Shaping a minibinder against a GNAT family acetyltransferase

A tryptophan, the only one in the target's sequence, sits in a helix near the start of the chain. That target is a GNAT family acetyltransferase, and our binder is a 78-residue, three-helix miniprotein.

Target sequence: MIQKRKIRKATLDDIANIQNITKITWNQTYEGLIPSEIQDKFIESAYSNENMEKRVRHSLFLVATVNDRVIGFANFFLRESEAILGAMYISPNEQGKGFGSEILAAALEDLKGVSKIYVEVENGNKTGEAFYQAKGFSLLEEYEDDFYGHILKTKRMVLDNSN

Starting binder: MDFIEFMKDMLEEFIKEIFEDEDFSEEEFLKLTAEVFEVVRKIARKNPNGKSFSAADFLAFFKAVVQDYLERKEKRKE

Folding the sequences together gives this model.
Amino acid sequence: MIQKRKIRKATLDDIANIQNITKITWNQTYEGLIPSEIQDKFIESAYSNENMEKRVRHSLFLVATVNDRVIGFANFFLRESEAILGAMYISPNEQGKGFGSEILAAALEDLKGVSKIYVEVENGNKTGEAFYQAKGFSLLEEYEDDFYGHILKTKRMVLDNSN
Amino acid sequence: MDFIEFMKDMLEEFIKEIFEDEDFSEEEFLKLTAEVFEVVRKIARKNPNGKSFSAADFLAFFKAVVQDYLERKEKRKE
């Protein structure tokens, strides 16, 4: 049977699935590194029903589906002619199958009038940097912030969407 | 608004709330902040989806660590 792959805008009915994908991805990625109770409190706060409703209603929020099952998502915050990639999650079992590229392509079609898309990547995350480079993002700048004596190093990358 | 600037303001508001409502010292805050950053830095380098922690993610994680610490501290008093 051929799998039906689709990228579409999220609806409020997708929120529970988005929250579940986030929880599963955190549990698998950070087992042994972050206690599960702390993971749950983080997800309950950052991905609360209230926050998700606002994000779905007021940002470009896309889901990737296989046979109508949500397996990934991304959201973009818009400012005038620019967009910022706020989050992107692909279920671990579905990574490496082109869904990230499909989400970005769909976003570019929906971001009519947007000339630039930005993403911020942790300086030591070489896998993340390579992923966005492969999608056409280029390094724009590197910067440091002093956060209570701890240096945060960030790479800001940009995708040019103007012709 | 600068995303990092916004997150710093929100964290400072959270800190003020905690100092008013809890017996929670500046030294405890700095220790917990250091613990959060060590974990976040190590994990962010392994994130297979390429996404860094947003400032909102960091704030949510920091709140969770502080709340867990305060819950454990309160249980030891009783």

Each step mutates the parent sequence, meaning the best binder so far. All structures and effects here come from comparing computed models, and none has been measured. At the outset, the model cannot place the binder on the target with confidence.

Step 1. What happens with A44K/F61I, in the binder's second and third helices? Result: The pair is predicted to impair binding. A small side chain becomes long and charged, and an aromatic ring becomes a branched aliphatic group. Neither design docks reliably, so contacts cannot explain the loss.

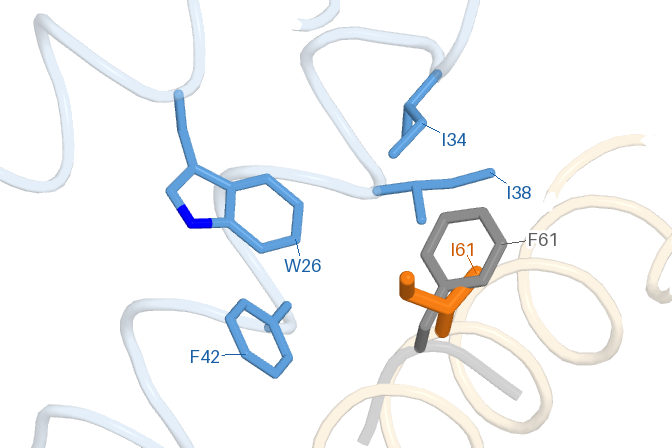
F61I near target Trp26, Ile34, Ile38 and Phe42, with the old side chain in gray, the new one in orange and target residues in blue. In every panel, a dashed line is a polar contact in that particular model; some don't hold up in repeat predictions, and the text doesn't count them.

Step 2. How does T33F/I43P, both in helix 2, fare? Result: It comes out behind in the prediction. Proline lacks the backbone NH that a helix uses for hydrogen bonding, which may be a cost here, but the placement stays uncertain and the two mutations cannot be separated.

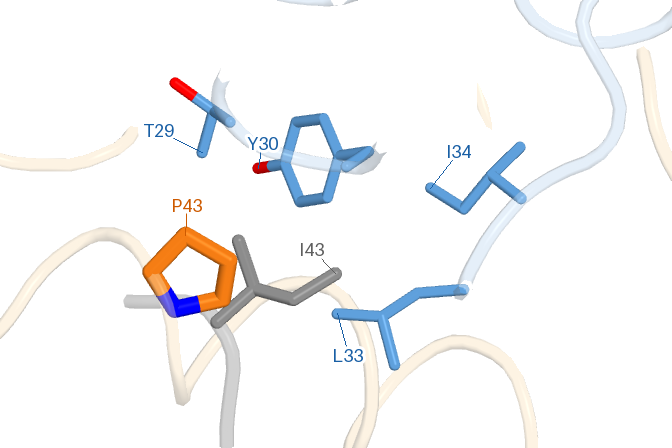
I43P with target Thr29, Tyr30, Leu33 and Ile34.

Step 3. What does F29R do in helix 2? Result: Predicted binding is essentially unchanged. The old phenylalanine had no reliable position against the target, and the arginine finds no lasting partner there. The parent sequence stays.

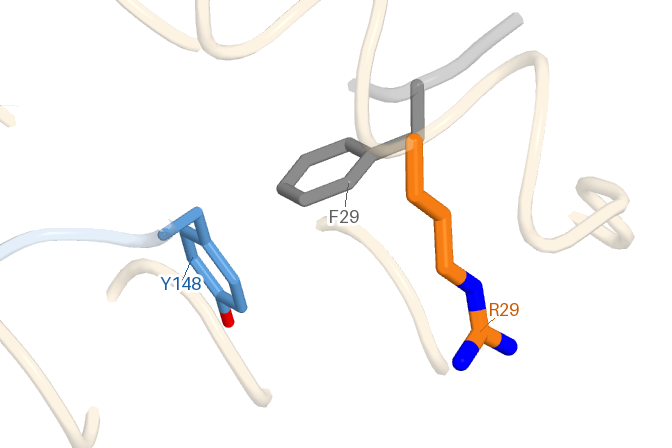
F29R with target Tyr148.

Step 4. What about I43L/N49K, in helix 2 and the loop after it? Result: This variant is predicted to bind worse. It moves a side-chain branch and adds a positive charge to the loop, but with no dependable binding mode on either side, the cause is unclear.

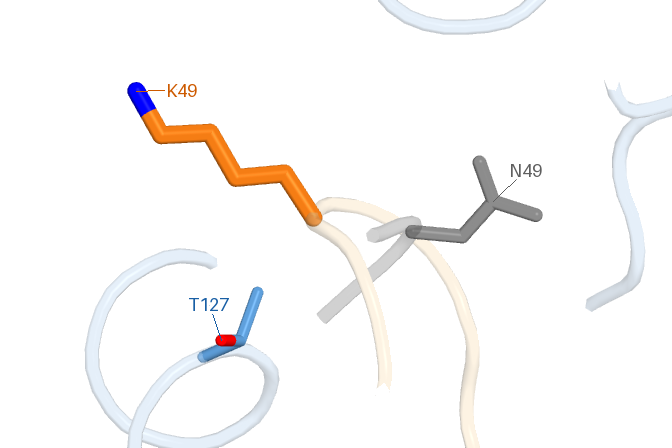
N49K near target Thr127, with the old binder overlaid on the new pose.

Step 5. How does helix 1 respond to I4K/E12M? Result: The prediction hardly moves. One position gains a positive charge and the other loses a negative one, yet the binder still has no settled place on the target. Neither mutation is kept.

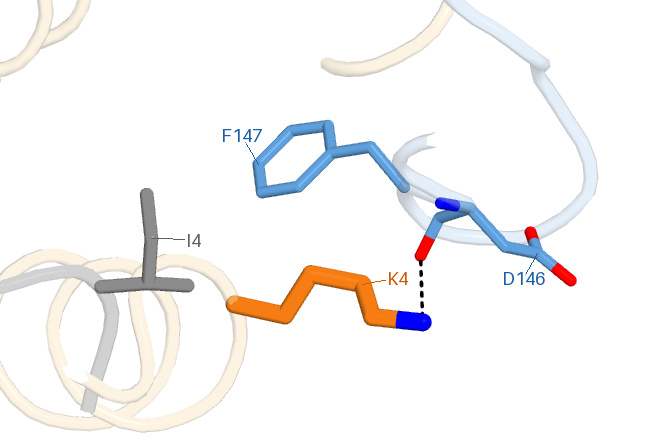
I4K near target Asp146 and Phe147, with the old binder overlaid on the new pose.

Step 6. What does P48Y do in the loop between helices 2 and 3? Result: It is predicted to destabilize the complex. Proline restricts the backbone, so a bulky tyrosine might leave the loop less ordered. That is only an inference, since neither model gives trustworthy contacts.

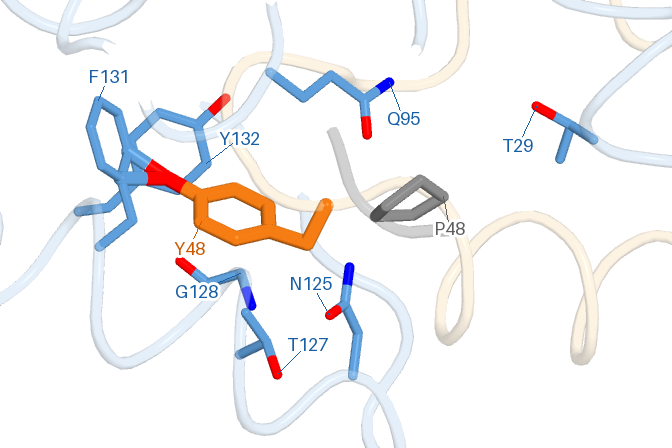
P48Y with target residues including Gln95, Asn125, Thr127 and Phe131.

Step 7. What comes of A34G/V65Y, in helices 2 and 3? Result: The pair is predicted to improve binding and becomes the parent sequence. The binder now docks in a defined way, with its Tyr65 against target Ile38 and its Gly34 grazing target His150. Tyrosine offers a broad face to a hydrophobic side chain, and glycine may leave room for the histidine, though neither was tried alone.

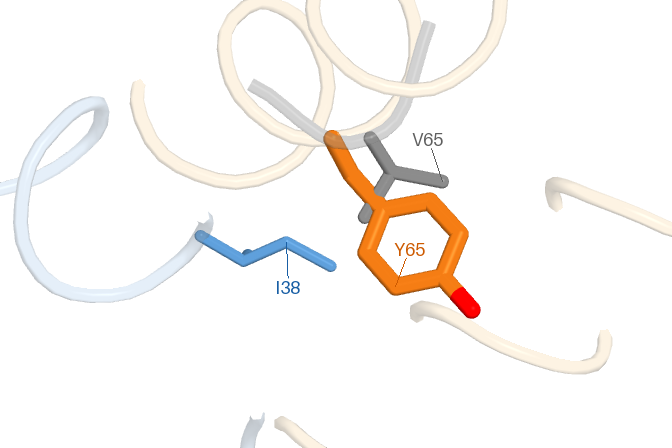
V65Y with target Ile38.

Step 8. Back in the loop, what is the effect of P48K? Result: Predicted binding is strongly impaired. Binder Pro48 rested against target Thr127, and with lysine the model no longer finds a reliable placement. As with tyrosine in step 6, losing proline's compact, rigid ring is a plausible cause.

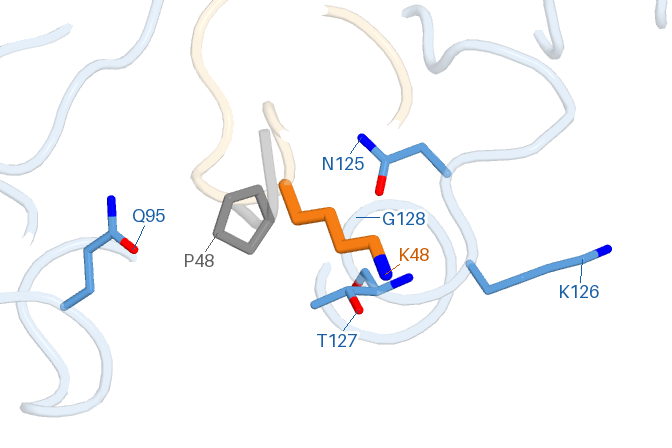
P48K near target Gln95, Asn125 and Thr127, with the variant overlaid on the parent's pose.

Step 9. How does F37L/G50D, in helix 2 and the loop, compare? Result: It falls far behind in the prediction. Binder Phe37 lay against target His150, Ile151 and Leu152, while binder Gly50 brushed target Asn125 and Tyr132. The variant loses its defined docking. Aspartate may crowd a spot suited to glycine, but the leucine could also contribute.

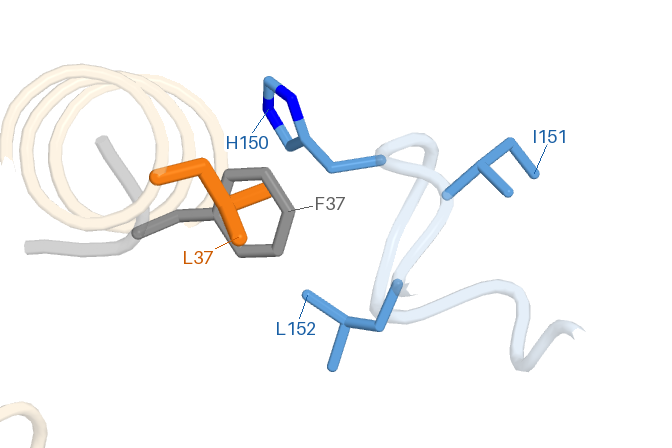
F37L with target His150, Ile151 and Leu152.

Step 10. What follows from F3E/K51M, in helix 1 and the loop? Result: The complex is predicted to be greatly stabilized, and both mutations are carried forward. Binder Lys51 lay against target Gly86. Met51 instead nestles among target Thr25, Tyr30 and Tyr89, and its backbone hydrogen bonds to target Asn125. Binder Glu3 just skims target Phe77, where Phe3 had no consistent partner.

The whole binder also shifts. Its Lys42 and Ile43 reach target Leu33, while Ile43 gives up target Trp26 and a backbone hydrogen bond to Tyr30. Binder Ala44 gains target Gly124 but loses its backbone hydrogen bond to Asn125. Flexible, uncharged methionine is a natural fit between aromatic rings, although its share of the gain was not isolated.

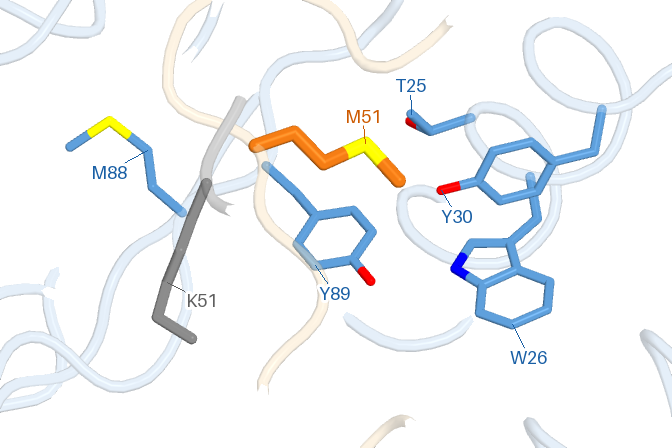
K51M with target Thr25, Trp26, Tyr30, Met88 and Tyr89, the old binder overlaid on the new pose.

Step 11. What does I43A/A60P do to helices 2 and 3? Result: The variant is predicted to bind much worse. Binder Ile43 spanned target Tyr30, Leu33 and Ile34, whereas alanine reaches only Tyr30. Binder Pro60 keeps alanine's contact with target Phe42 and adds Ala46, but may strain its helix. Elsewhere, binder Ala44 leaves target Gly124 and Asn125, and new contacts such as binder Val39 on target Leu33 do not compensate.

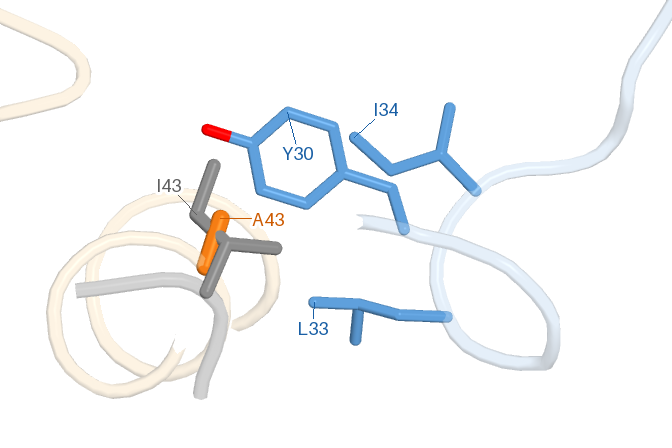
I43A with target Tyr30, Leu33 and Ile34.

Step 12. How does the loop take P48K/F53L? Result: The prediction puts it far behind, and the docking becomes uncertain. In the parent sequence, Pro48 touches target Gln95, while Phe53 lies against target Trp26 and Glu122 and hydrogen bonds to Glu122 through its backbone. Leucine cannot offer the same aromatic face. However, P48K was very costly alone in step 8, so the effect of F53L remains open.

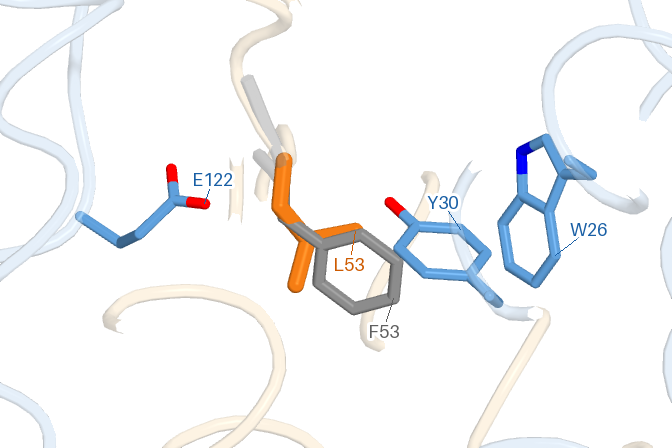
F53L with target Trp26, Tyr30 and Glu122.

Step 13. What difference does E12D make in helix 1? Result: Predicted binding stays about level, and the mutation is not kept. Glutamate and the shorter aspartate both make only glancing contact with target Tyr148, which suggests that side-chain length matters little at this edge of the interface.

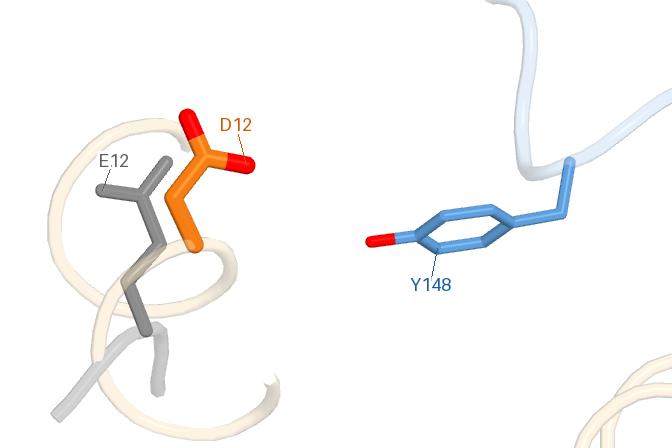
E12D with target Tyr148.

Step 14. What happens with F37V in helix 2? Result: It comes out ahead in the prediction and joins the parent sequence. Binder Phe37 touched target Phe147, His150, Ile151 and Leu152, and valine keeps only His150 and Leu152. But binder Thr33 now meets target Phe147, and binder Arg41 hydrogen bonds to the backbone of target Ile151, while binder Lys42 and Asn47 lose contact with target Leu33 and Asn125, respectively.

The smaller side chain may let the helix settle better against the target's strands. A ring is evidently not required here, which points some suspicion at G50D in step 9, though leucine alone was never tried.

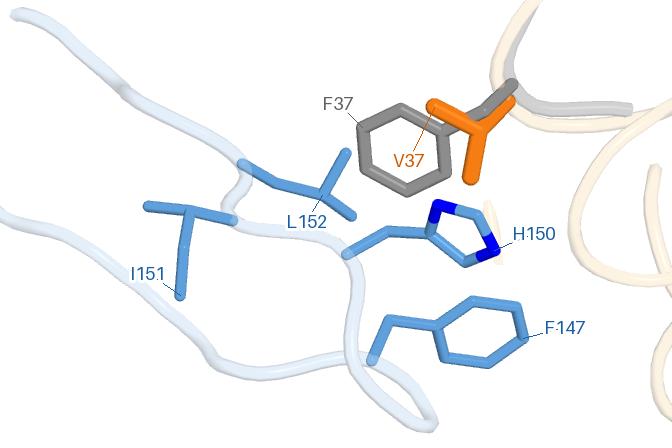
F37V with target Phe147, His150, Ile151 and Leu152.

Step 15. What does F61A do in helix 3? Result: It is predicted to destabilize the complex severely. Binder Phe61 sat against target Trp26, Ile34 and Ile38, and with alanine no convincing binding mode remains. A methyl group probably leaves this hydrophobic patch unfilled. The loss in step 1, which included F61I, is consistent with a preference for the ring.

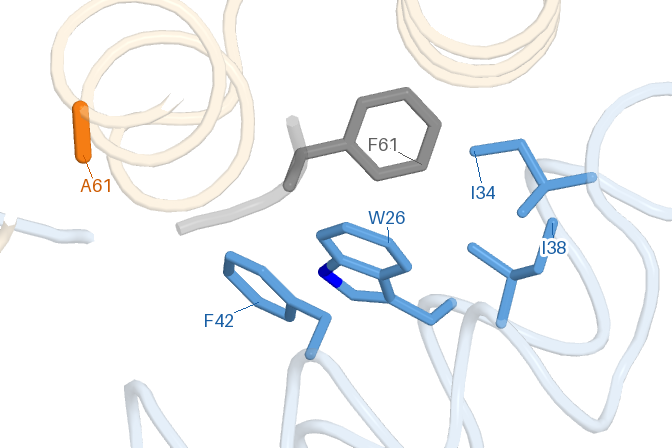
F61A near target Trp26, Ile34, Ile38 and Phe42, with the variant overlaid on the parent's pose.

Step 16. How does T33V/I43A, both in helix 2, compare? Result: The pair is predicted to impair binding heavily. Binder Val33 keeps threonine's contacts with target Phe147 and Tyr148 and adds His150, but binder Ala43 again falls short of target Leu33 and Ile34. Binder Asn47 also loses its hydrogen bonds to target Tyr30 and Glu122. Since step 11 shares I43A, it is the likelier cause, although never tested alone.

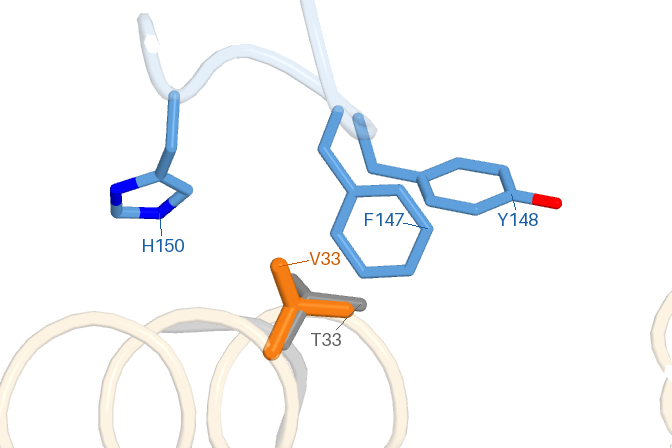
T33V with target Phe147, Tyr148 and His150.

The best design overall is the one from step 14, carrying F3E/A34G/F37V/K51M/V65Y. It has a confidently modelled interface and is predicted to bind far better than the starting binder.

Final sequence: MDEIEFMKDMLEEFIKEIFEDEDFSEEEFLKLTGEVVEVVRKIARKNPNGMSFSAADFLAFFKAYVQDYLERKEKRKE

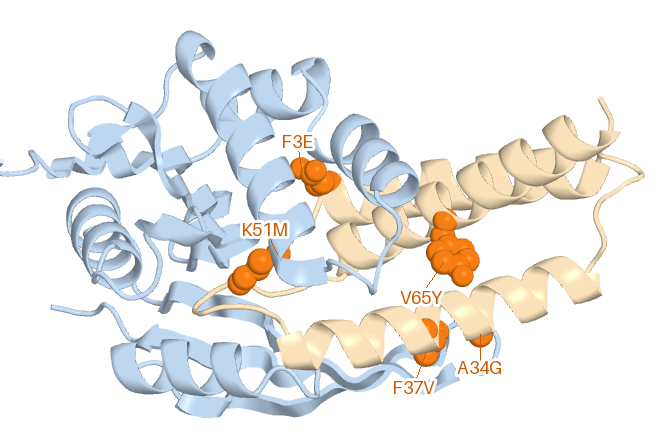
The final complex, with the target in pale blue, the binder in pale orange and side chains that differ from the start as orange spheres.

What does this target want from a binder? The predictions favor hydrophobic cover for its helices: a large aromatic at binder position 61 against target Trp26, Ile34 and Ile38. With less direct evidence, they favor isoleucine at 43 across target Tyr30, Leu33 and Ile34, and tyrosine at 65 on target Ile38. Against target His150 and Leu152, compact valine at binder position 37 is preferred to phenylalanine.

In the binder's loop, the models favor proline at 48 and, more tentatively, glycine at 50, methionine at 51 between target Tyr30 and Tyr89, and phenylalanine at 53 on target Trp26. Modelled polar contacts complete the fit, from binder Asn47 to target Tyr30 and Glu122, binder Arg41 to the backbone of target Ile151, and binder Glu71 to target Lys41.

The predictions argue most clearly against replacing binder Pro48 or trimming Phe61 to alanine. Shrinking Ile43, putting aspartate at 50 and placing proline within the binder's helices also look best avoided, though each was tried only alongside another mutation.